The target is a J domain-containing protein from a Spirochaetota bacterium.

Target sequence: MPHSFGGCILNENRIKEIAEAAKILGLPERATLQVIKDRYRELVKKWHPDSGSKNEKECREMIRKINKAYKIITDFINNYKYPLSGDAILDEEAYIQRRFGNDPIWS

The starting binder is a 77-residue minibinder: SKADILSVAGYVGRTGSSIIAALPSEEEAERVAEIVRNTLILVARKVKAGSDEDLDEAWDFLEFLMNYLQDVEEANQ

In silico complex, binder last:
Amino acid sequence: MPHSFGGCILNENRIKEIAEAAKILGLPERATLQVIKDRYRELVKKWHPDSGSKNEKECREMIRKINKAYKIITDFINNYKYPLSGDAILDEEAYIQRRFGNDPIWS
Amino acid sequence: SKADILSVAGYVGRTGSSIIAALPSEEEAERVAEIVRNTLILVARKVKAGSDEDLDEAWDFLEFLMNYLQDVEEANQ
Repeated sequence: MPHSFGGCILNENRIKEIAEAAKILGLPERATLQVIKDRYRELVKKWHPDSGSKNEKECREMIRKINKAYKIITDFINNYKYPLSGDAILDEEAYIQRRFGNDPIWS
Repeated sequence: SKADILSVAGYVGRTGSSIIAALPSEEEAERVAEIVRNTLILVARKVKAGSDEDLDEAWDFLEFLMNYLQDVEEANQ
């Protein structure tokens, strides 16, 4: 069934795909784009075959995995619809407060 | 870093050469080689320019090239 959260319409298979990609990249539960980029570049540096004496076939397979996972994450980011009006921001904050907060959001 | 980018670029260039050598069509091989060569020239220019943004773009070019070469290799199998 499709799910809508944070400006993106996601079905269950898509959510699972994103979560698996994040696991492959070793990403924290919440990450900025810069953190995601830094992690990707660390993994590419670690696994490219000229970085060490590792098995070349294993390294190429890992690089393919890393590149595919990164594309899944960046496609998700590039299609994410951020709330940009006061009403949209407040609506999203009310959802977050119900799930994660006990304190009022109001100033 | 610059050194990390150039190391990965070397890997991509060697991988690209191997994939190109396996292509049965000379016309396709020439097209792929042109893309690899031109993209690696862009990487080298960004590394020379050296700002944080330039290095970020150099990484983006390498990511593009790795995905492109994976697609070429998979289509040839």

The target site is a helical surface bearing Y40, V44, Y70 and many basic residues, including K37, R41, K45, R60 and R64, together with a loop from H48 to S51. The binder meets it with its first and third helices. All structures and binding outcomes here are computational estimates, and none has been measured. Each variant is compared with the parent sequence, the best design up to that point.

Problem: Should Y11E/R14H bind worse than the parent sequence?

Solution: Yes, it is predicted to bind far worse. In the parent, binder Y11 lies against target H48 and P49, and binder R14 forms a salt bridge with target D50. The variant has no reliable pose, perhaps because it gives up both holds on the loop.

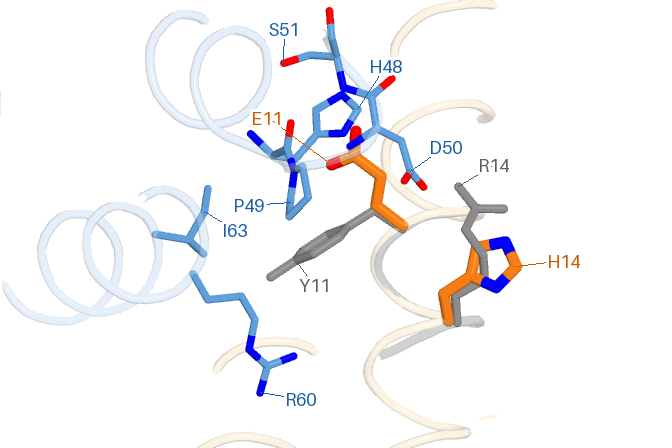
Y11E/R14H is overlaid on the parent pose near target H48, P49 and D50, with old side chains gray, new ones orange and target residues blue. Only one of the repeated predictions is pictured each time, with dashes for its possible hydrogen bonds; a bond that most other predictions lack is treated as absent in the text.

Problem: How would binding shift with E63M?

Solution: It would probably change little, so the parent stays. Glutamate rests against target Y40 and Y70, and methionine against Y40 and V44. The swap seems to trade one packing arrangement for another of similar worth.

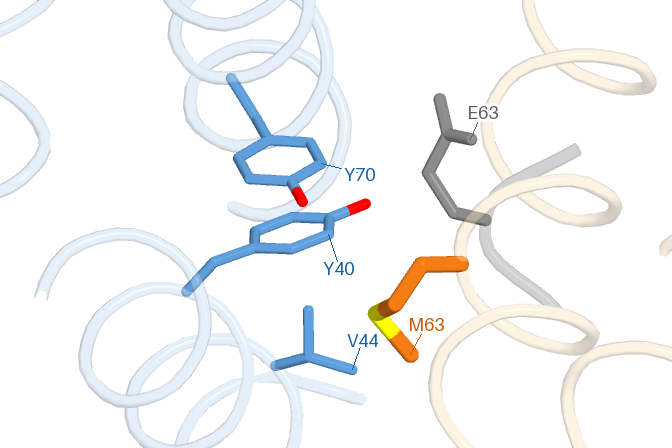
E63M is shown with target Y40, V44 and Y70.

Problem: What is the expected outcome of V8A/E63Q/N67S?

Solution: Binding is likely much impaired, and no dependable pose emerges. Binder V8 normally sits against target V44 and H48, where alanine may be too small. The E63 contacts with target Y40 and Y70 and the faint contact between the two chains' N67 residues are also at stake, so the cause is uncertain.

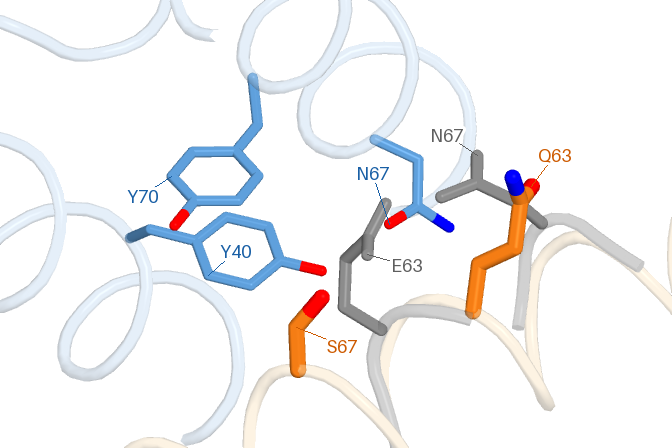
E63Q/N67S is shown with target Y40, N67 and Y70.

Problem: Should E63M/Q70N bind worse than the parent sequence?

Solution: No, predicted binding is about the same, and the parent stays. Binder M63 keeps the contacts with target Y40 and Y70. Q70 packs against target R64 and N67 and hydrogen-bonds to the latter, whereas the shorter asparagine only grazes R64. Those contacts appear dispensable in this background.

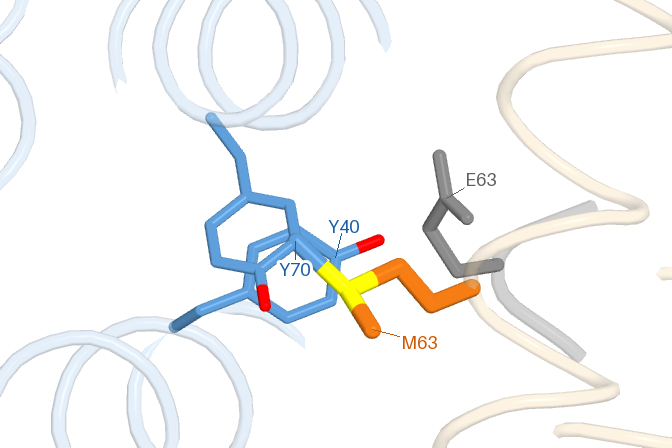
E63M is shown with target Y40 and Y70.

Problem: How would binding shift with T15V?

Solution: It would probably strengthen, and this variant becomes the parent. Threonine hardly reaches target R60, while valine packs against it. Replacing a hydroxyl with a methyl plausibly suits the nonpolar stem of the arginine.

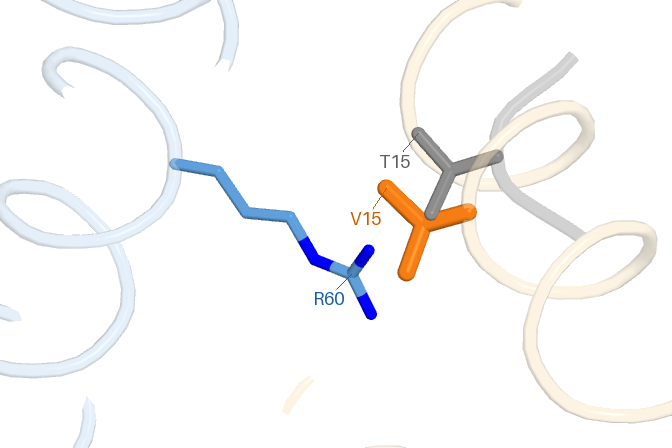
T15V is shown with target R60.

Problem: What is the expected outcome of S7V/E73R?

Solution: Binding is likely much impaired, with no trustworthy pose. Valine cannot make the hydrogen bond from binder S7 to target H48. Arginine puts a positive charge where binder E73 pairs with target R60 and R64, which may add repulsion.

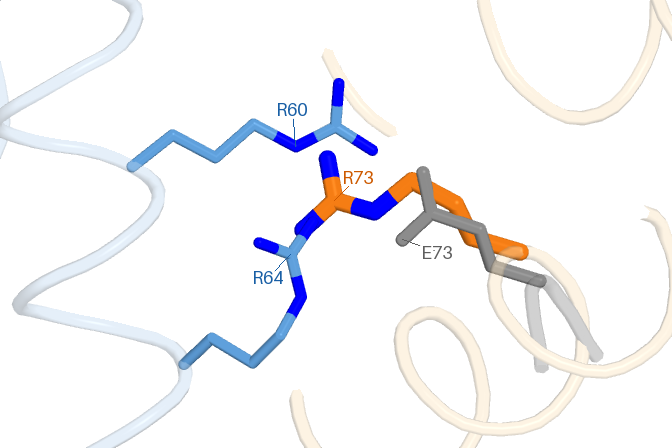
E73R is overlaid on the parent pose near target R60 and R64.

Problem: Should S18E/N67Q bind worse than the parent sequence?

Solution: No, it is predicted to bind better and is carried forward. Both old side chains scarcely meet the target. Now binder E18 forms a salt bridge with target R60, and binder Q67 hydrogen-bonds to the backbone of target N67 and rests on K71. Binder E63 also gains a hydrogen bond to target Y70. Longer reach may help at either substituted position.

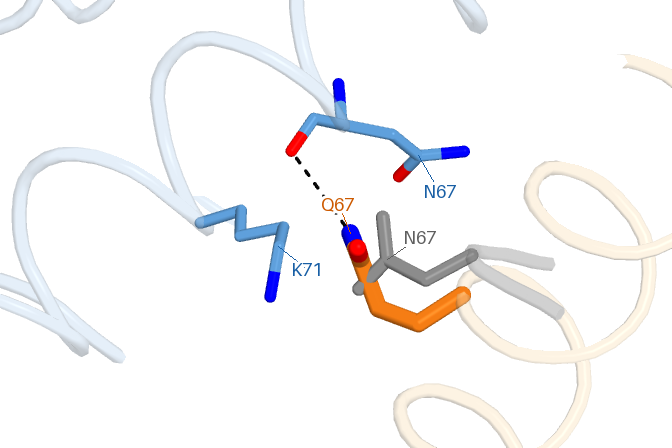
N67Q is shown with target N67 and K71.

Problem: How would binding shift with D56V/E73D?

Solution: It would likely weaken sharply. Valine loses the salt bridge from binder D56 to target R41, and the shorter D73 keeps target R64 but loses R60. Binder V15 also leaves R60. New salt bridges to target K37 and K71 apparently do not compensate.

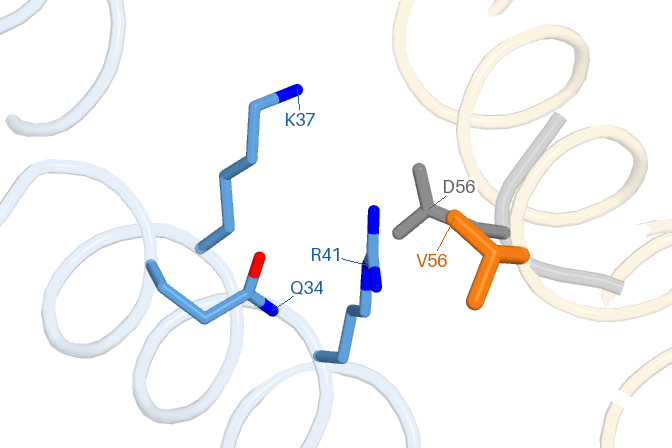
D56V is shown with target Q34, K37 and R41.

Problem: What is the expected outcome of D4W/D56Q?

Solution: Binding is likely much impaired, and the pose becomes unreliable. Binder D4 and D56 pair with target K45 and R41, respectively. Removing both charges probably suits this basic surface poorly, and tryptophan's bulk may contribute.

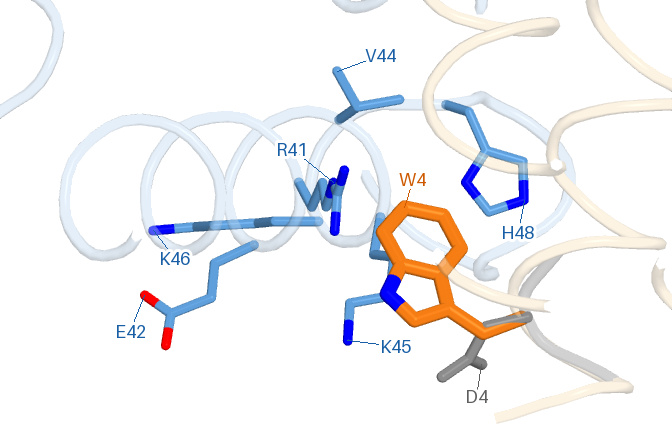
D4W is overlaid on the parent pose near target R41, K45 and H48.

Problem: Should E53R bind worse than the parent sequence?

Solution: No, predicted binding is comparable, and the parent stays. Neither side chain makes lasting contact with the target, which may be why the charge reversal is tolerated.

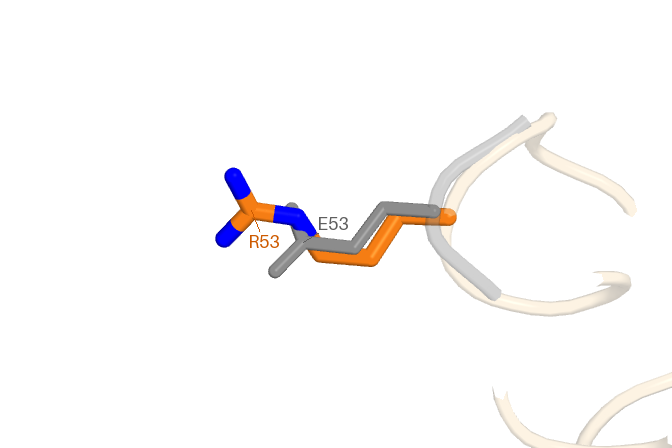
E53R is shown with no target residue close enough to draw.

Problem: How would binding shift with E53R/E63D/F64A?

Solution: It would probably strengthen, and all three substitutions are kept. Binder D63 retains target Y40 and trades Y70 for a salt bridge with R41, while binder Q67 picks up Y40 and Y70. Positions 53 and 64 stay off the interface. The new bridge is an appealing explanation, but an indirect effect of F64A remains possible.

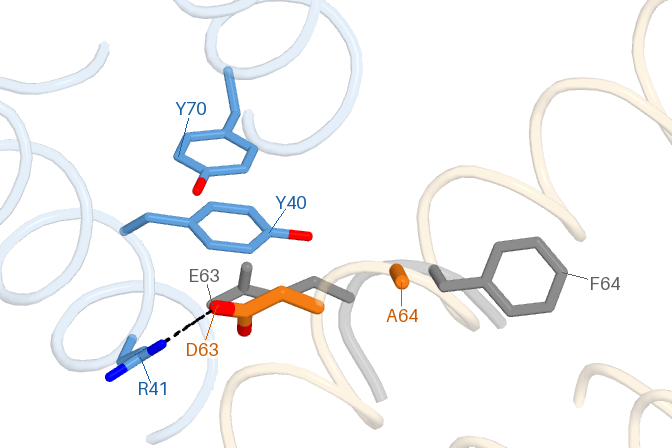
E63D/F64A is shown with target Y40, R41 and Y70.

Problem: What is the expected outcome of V43A/K48E?

Solution: Binding is likely improved, and this variant becomes the parent. Both positions lie in the binder's second helix without steady target contact, so their contacts do not explain the gain. Elsewhere, binder R14 gains a hydrogen bond to the backbone of target P49 and packs against S51, and binder D56 hydrogen-bonds to target Q34.

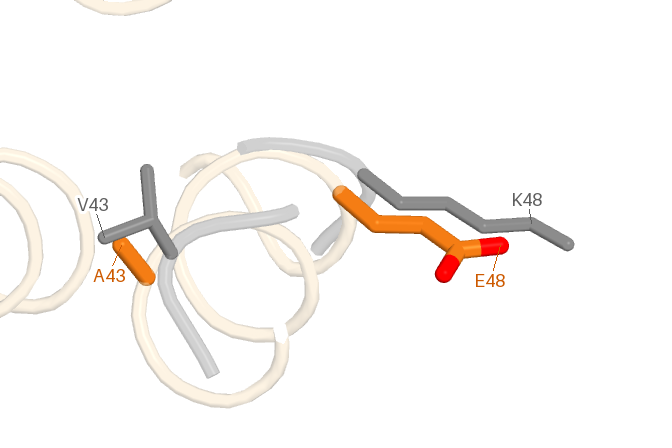
V43A/K48E is shown with no target residue close enough to draw.

Problem: Should I19D/D63E/M66L bind worse than the parent sequence?

Solution: Yes, predicted binding is weaker. Binder D19 forms a salt bridge with target R60, which isoleucine only brushes. However, E63 loses the bridge to target R41, and L66 loosens methionine's packing against target Y40 and V44. These losses seem to outweigh the gain.

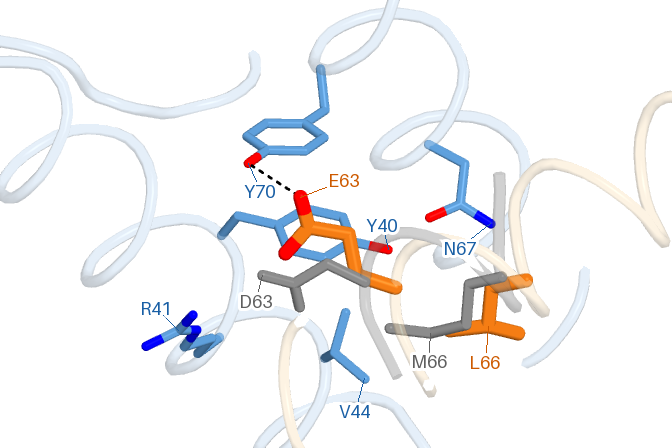
D63E/M66L is shown with target Y40, R41 and V44.

Problem: How would binding shift with V15T/E18S/Q67N?

Solution: It would likely weaken greatly. These reversions remove binder V15's packing against target R60 and binder Q67's contacts with target Y40, N67 and Y70, consistent with the earlier gains. Binder E18 by now lies near the like-charged target E56, but any relief from removing it appears insufficient.

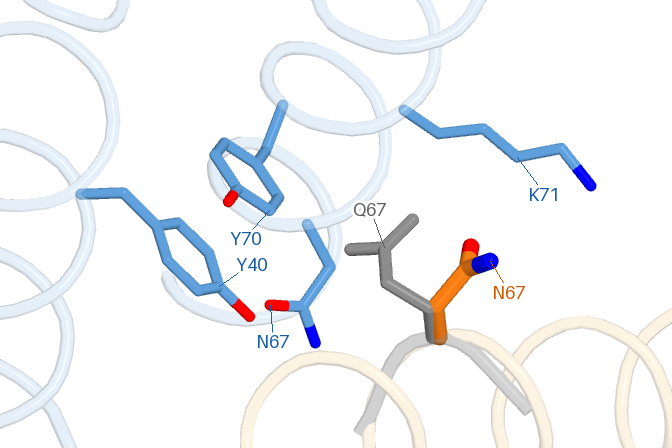
Q67N is shown with target Y40, N67, Y70 and K71.

Problem: What is the expected outcome of Y11F/D63N?

Solution: Binding is likely impaired. Binder F11 keeps tyrosine's contacts with target H48, P49 and I63 and adds R60. Binder N63 hydrogen-bonds to target Y40 but cannot form a salt bridge with R41. The lost charge is the likelier cause, though it is not tested alone.

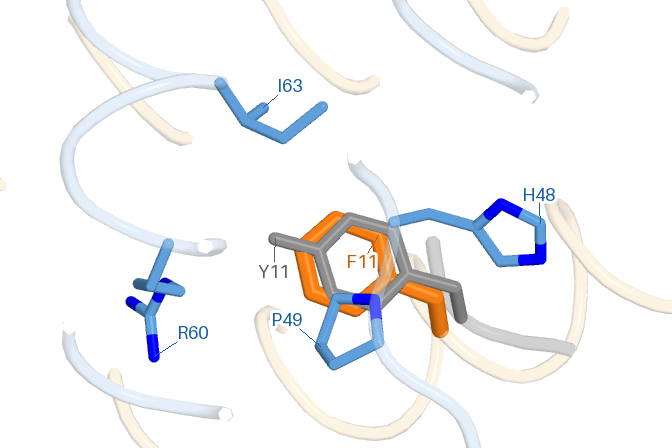
Y11F is shown with target H48, P49, R60 and I63.

Problem: Should D63V/E73A bind worse than the parent sequence?

Solution: Yes, it is expected to bind much worse. Binder V63 packs against target Y40 and Y70 but gives up R41, and A73 loses the salt bridges to target R60 and R64. Packing apparently cannot replace charge pairing with three arginines.

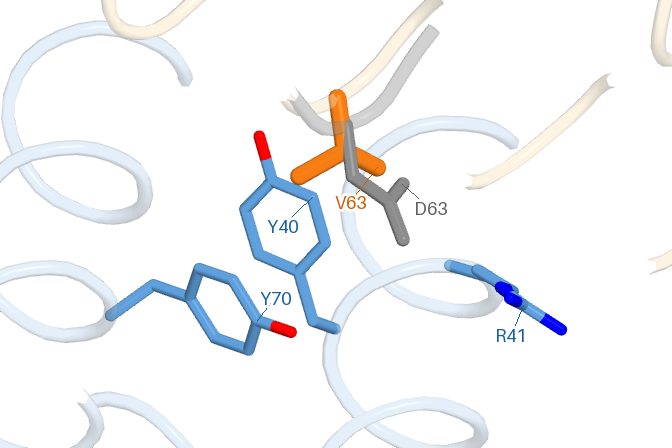
D63V is shown with target Y40, R41 and Y70.

Problem: How would binding shift with V8Y?

Solution: It would likely weaken. Tyrosine keeps target V44 and H48 but loses valine's contact with K45. Binder D63 and M66 also lose packing against target R41 and Y40, respectively, suggesting that the large ring disturbs the fit.

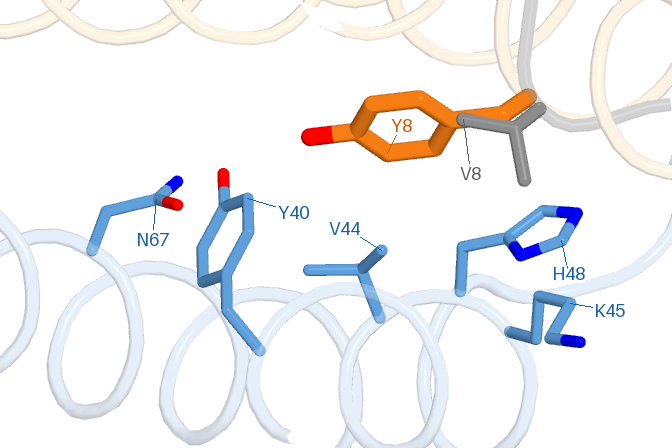
V8Y is shown with target Y40, V44, K45 and H48.

The best design carries T15V/S18E/V43A/K48E/E53R/E63D/F64A/N67Q and is predicted to bind far better than the start, with a confidently modelled interface.

Final sequence: SKADILSVAGYVGRVGSEIIAALPSEEEAERVAEIVRNTLILAARKVEAGSDRDLDEAWDFLDALMQYLQDVEEANQ

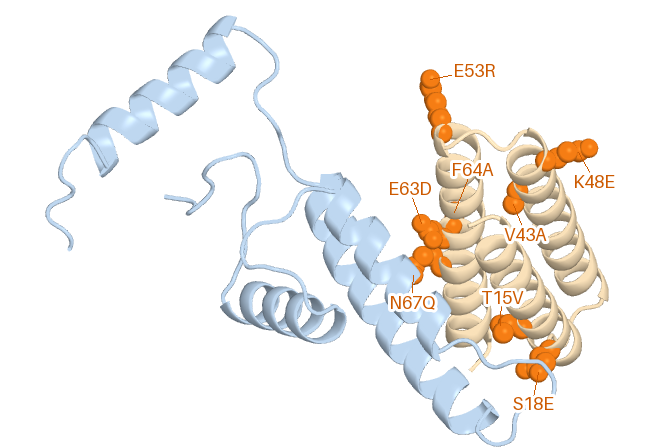
The final complex shows the target in pale blue, the binder in pale orange and the side chains that differ from the start as orange spheres.

The predictions favor a binder that meets this target's basic residues with acids: D4 facing target K45, D56 and D63 facing R41, and E73 facing R60 and R64. Binder D60, never varied, also pairs with target K37 and R41. Side-chain length seems to matter, with aspartate favored at 63 and glutamate at 73.

Among the binder's packing residues, the models favor valine at 8 against target V44 and H48, and valine at 15 against target R60, both supported by single substitutions. Evidence from combined substitutions suggests an aromatic ring at 11, methionine at 66 and glutamine at 67, with S7 and R14 hydrogen-bonding to the target loop. Binder positions 53 and 70 appear more tolerant. The changes to avoid, by these predictions, are neutralizing or reversing the acids that face the target's arginines and lysines, stripping contacts from its loop, and placing a bulky ring at binder position 8.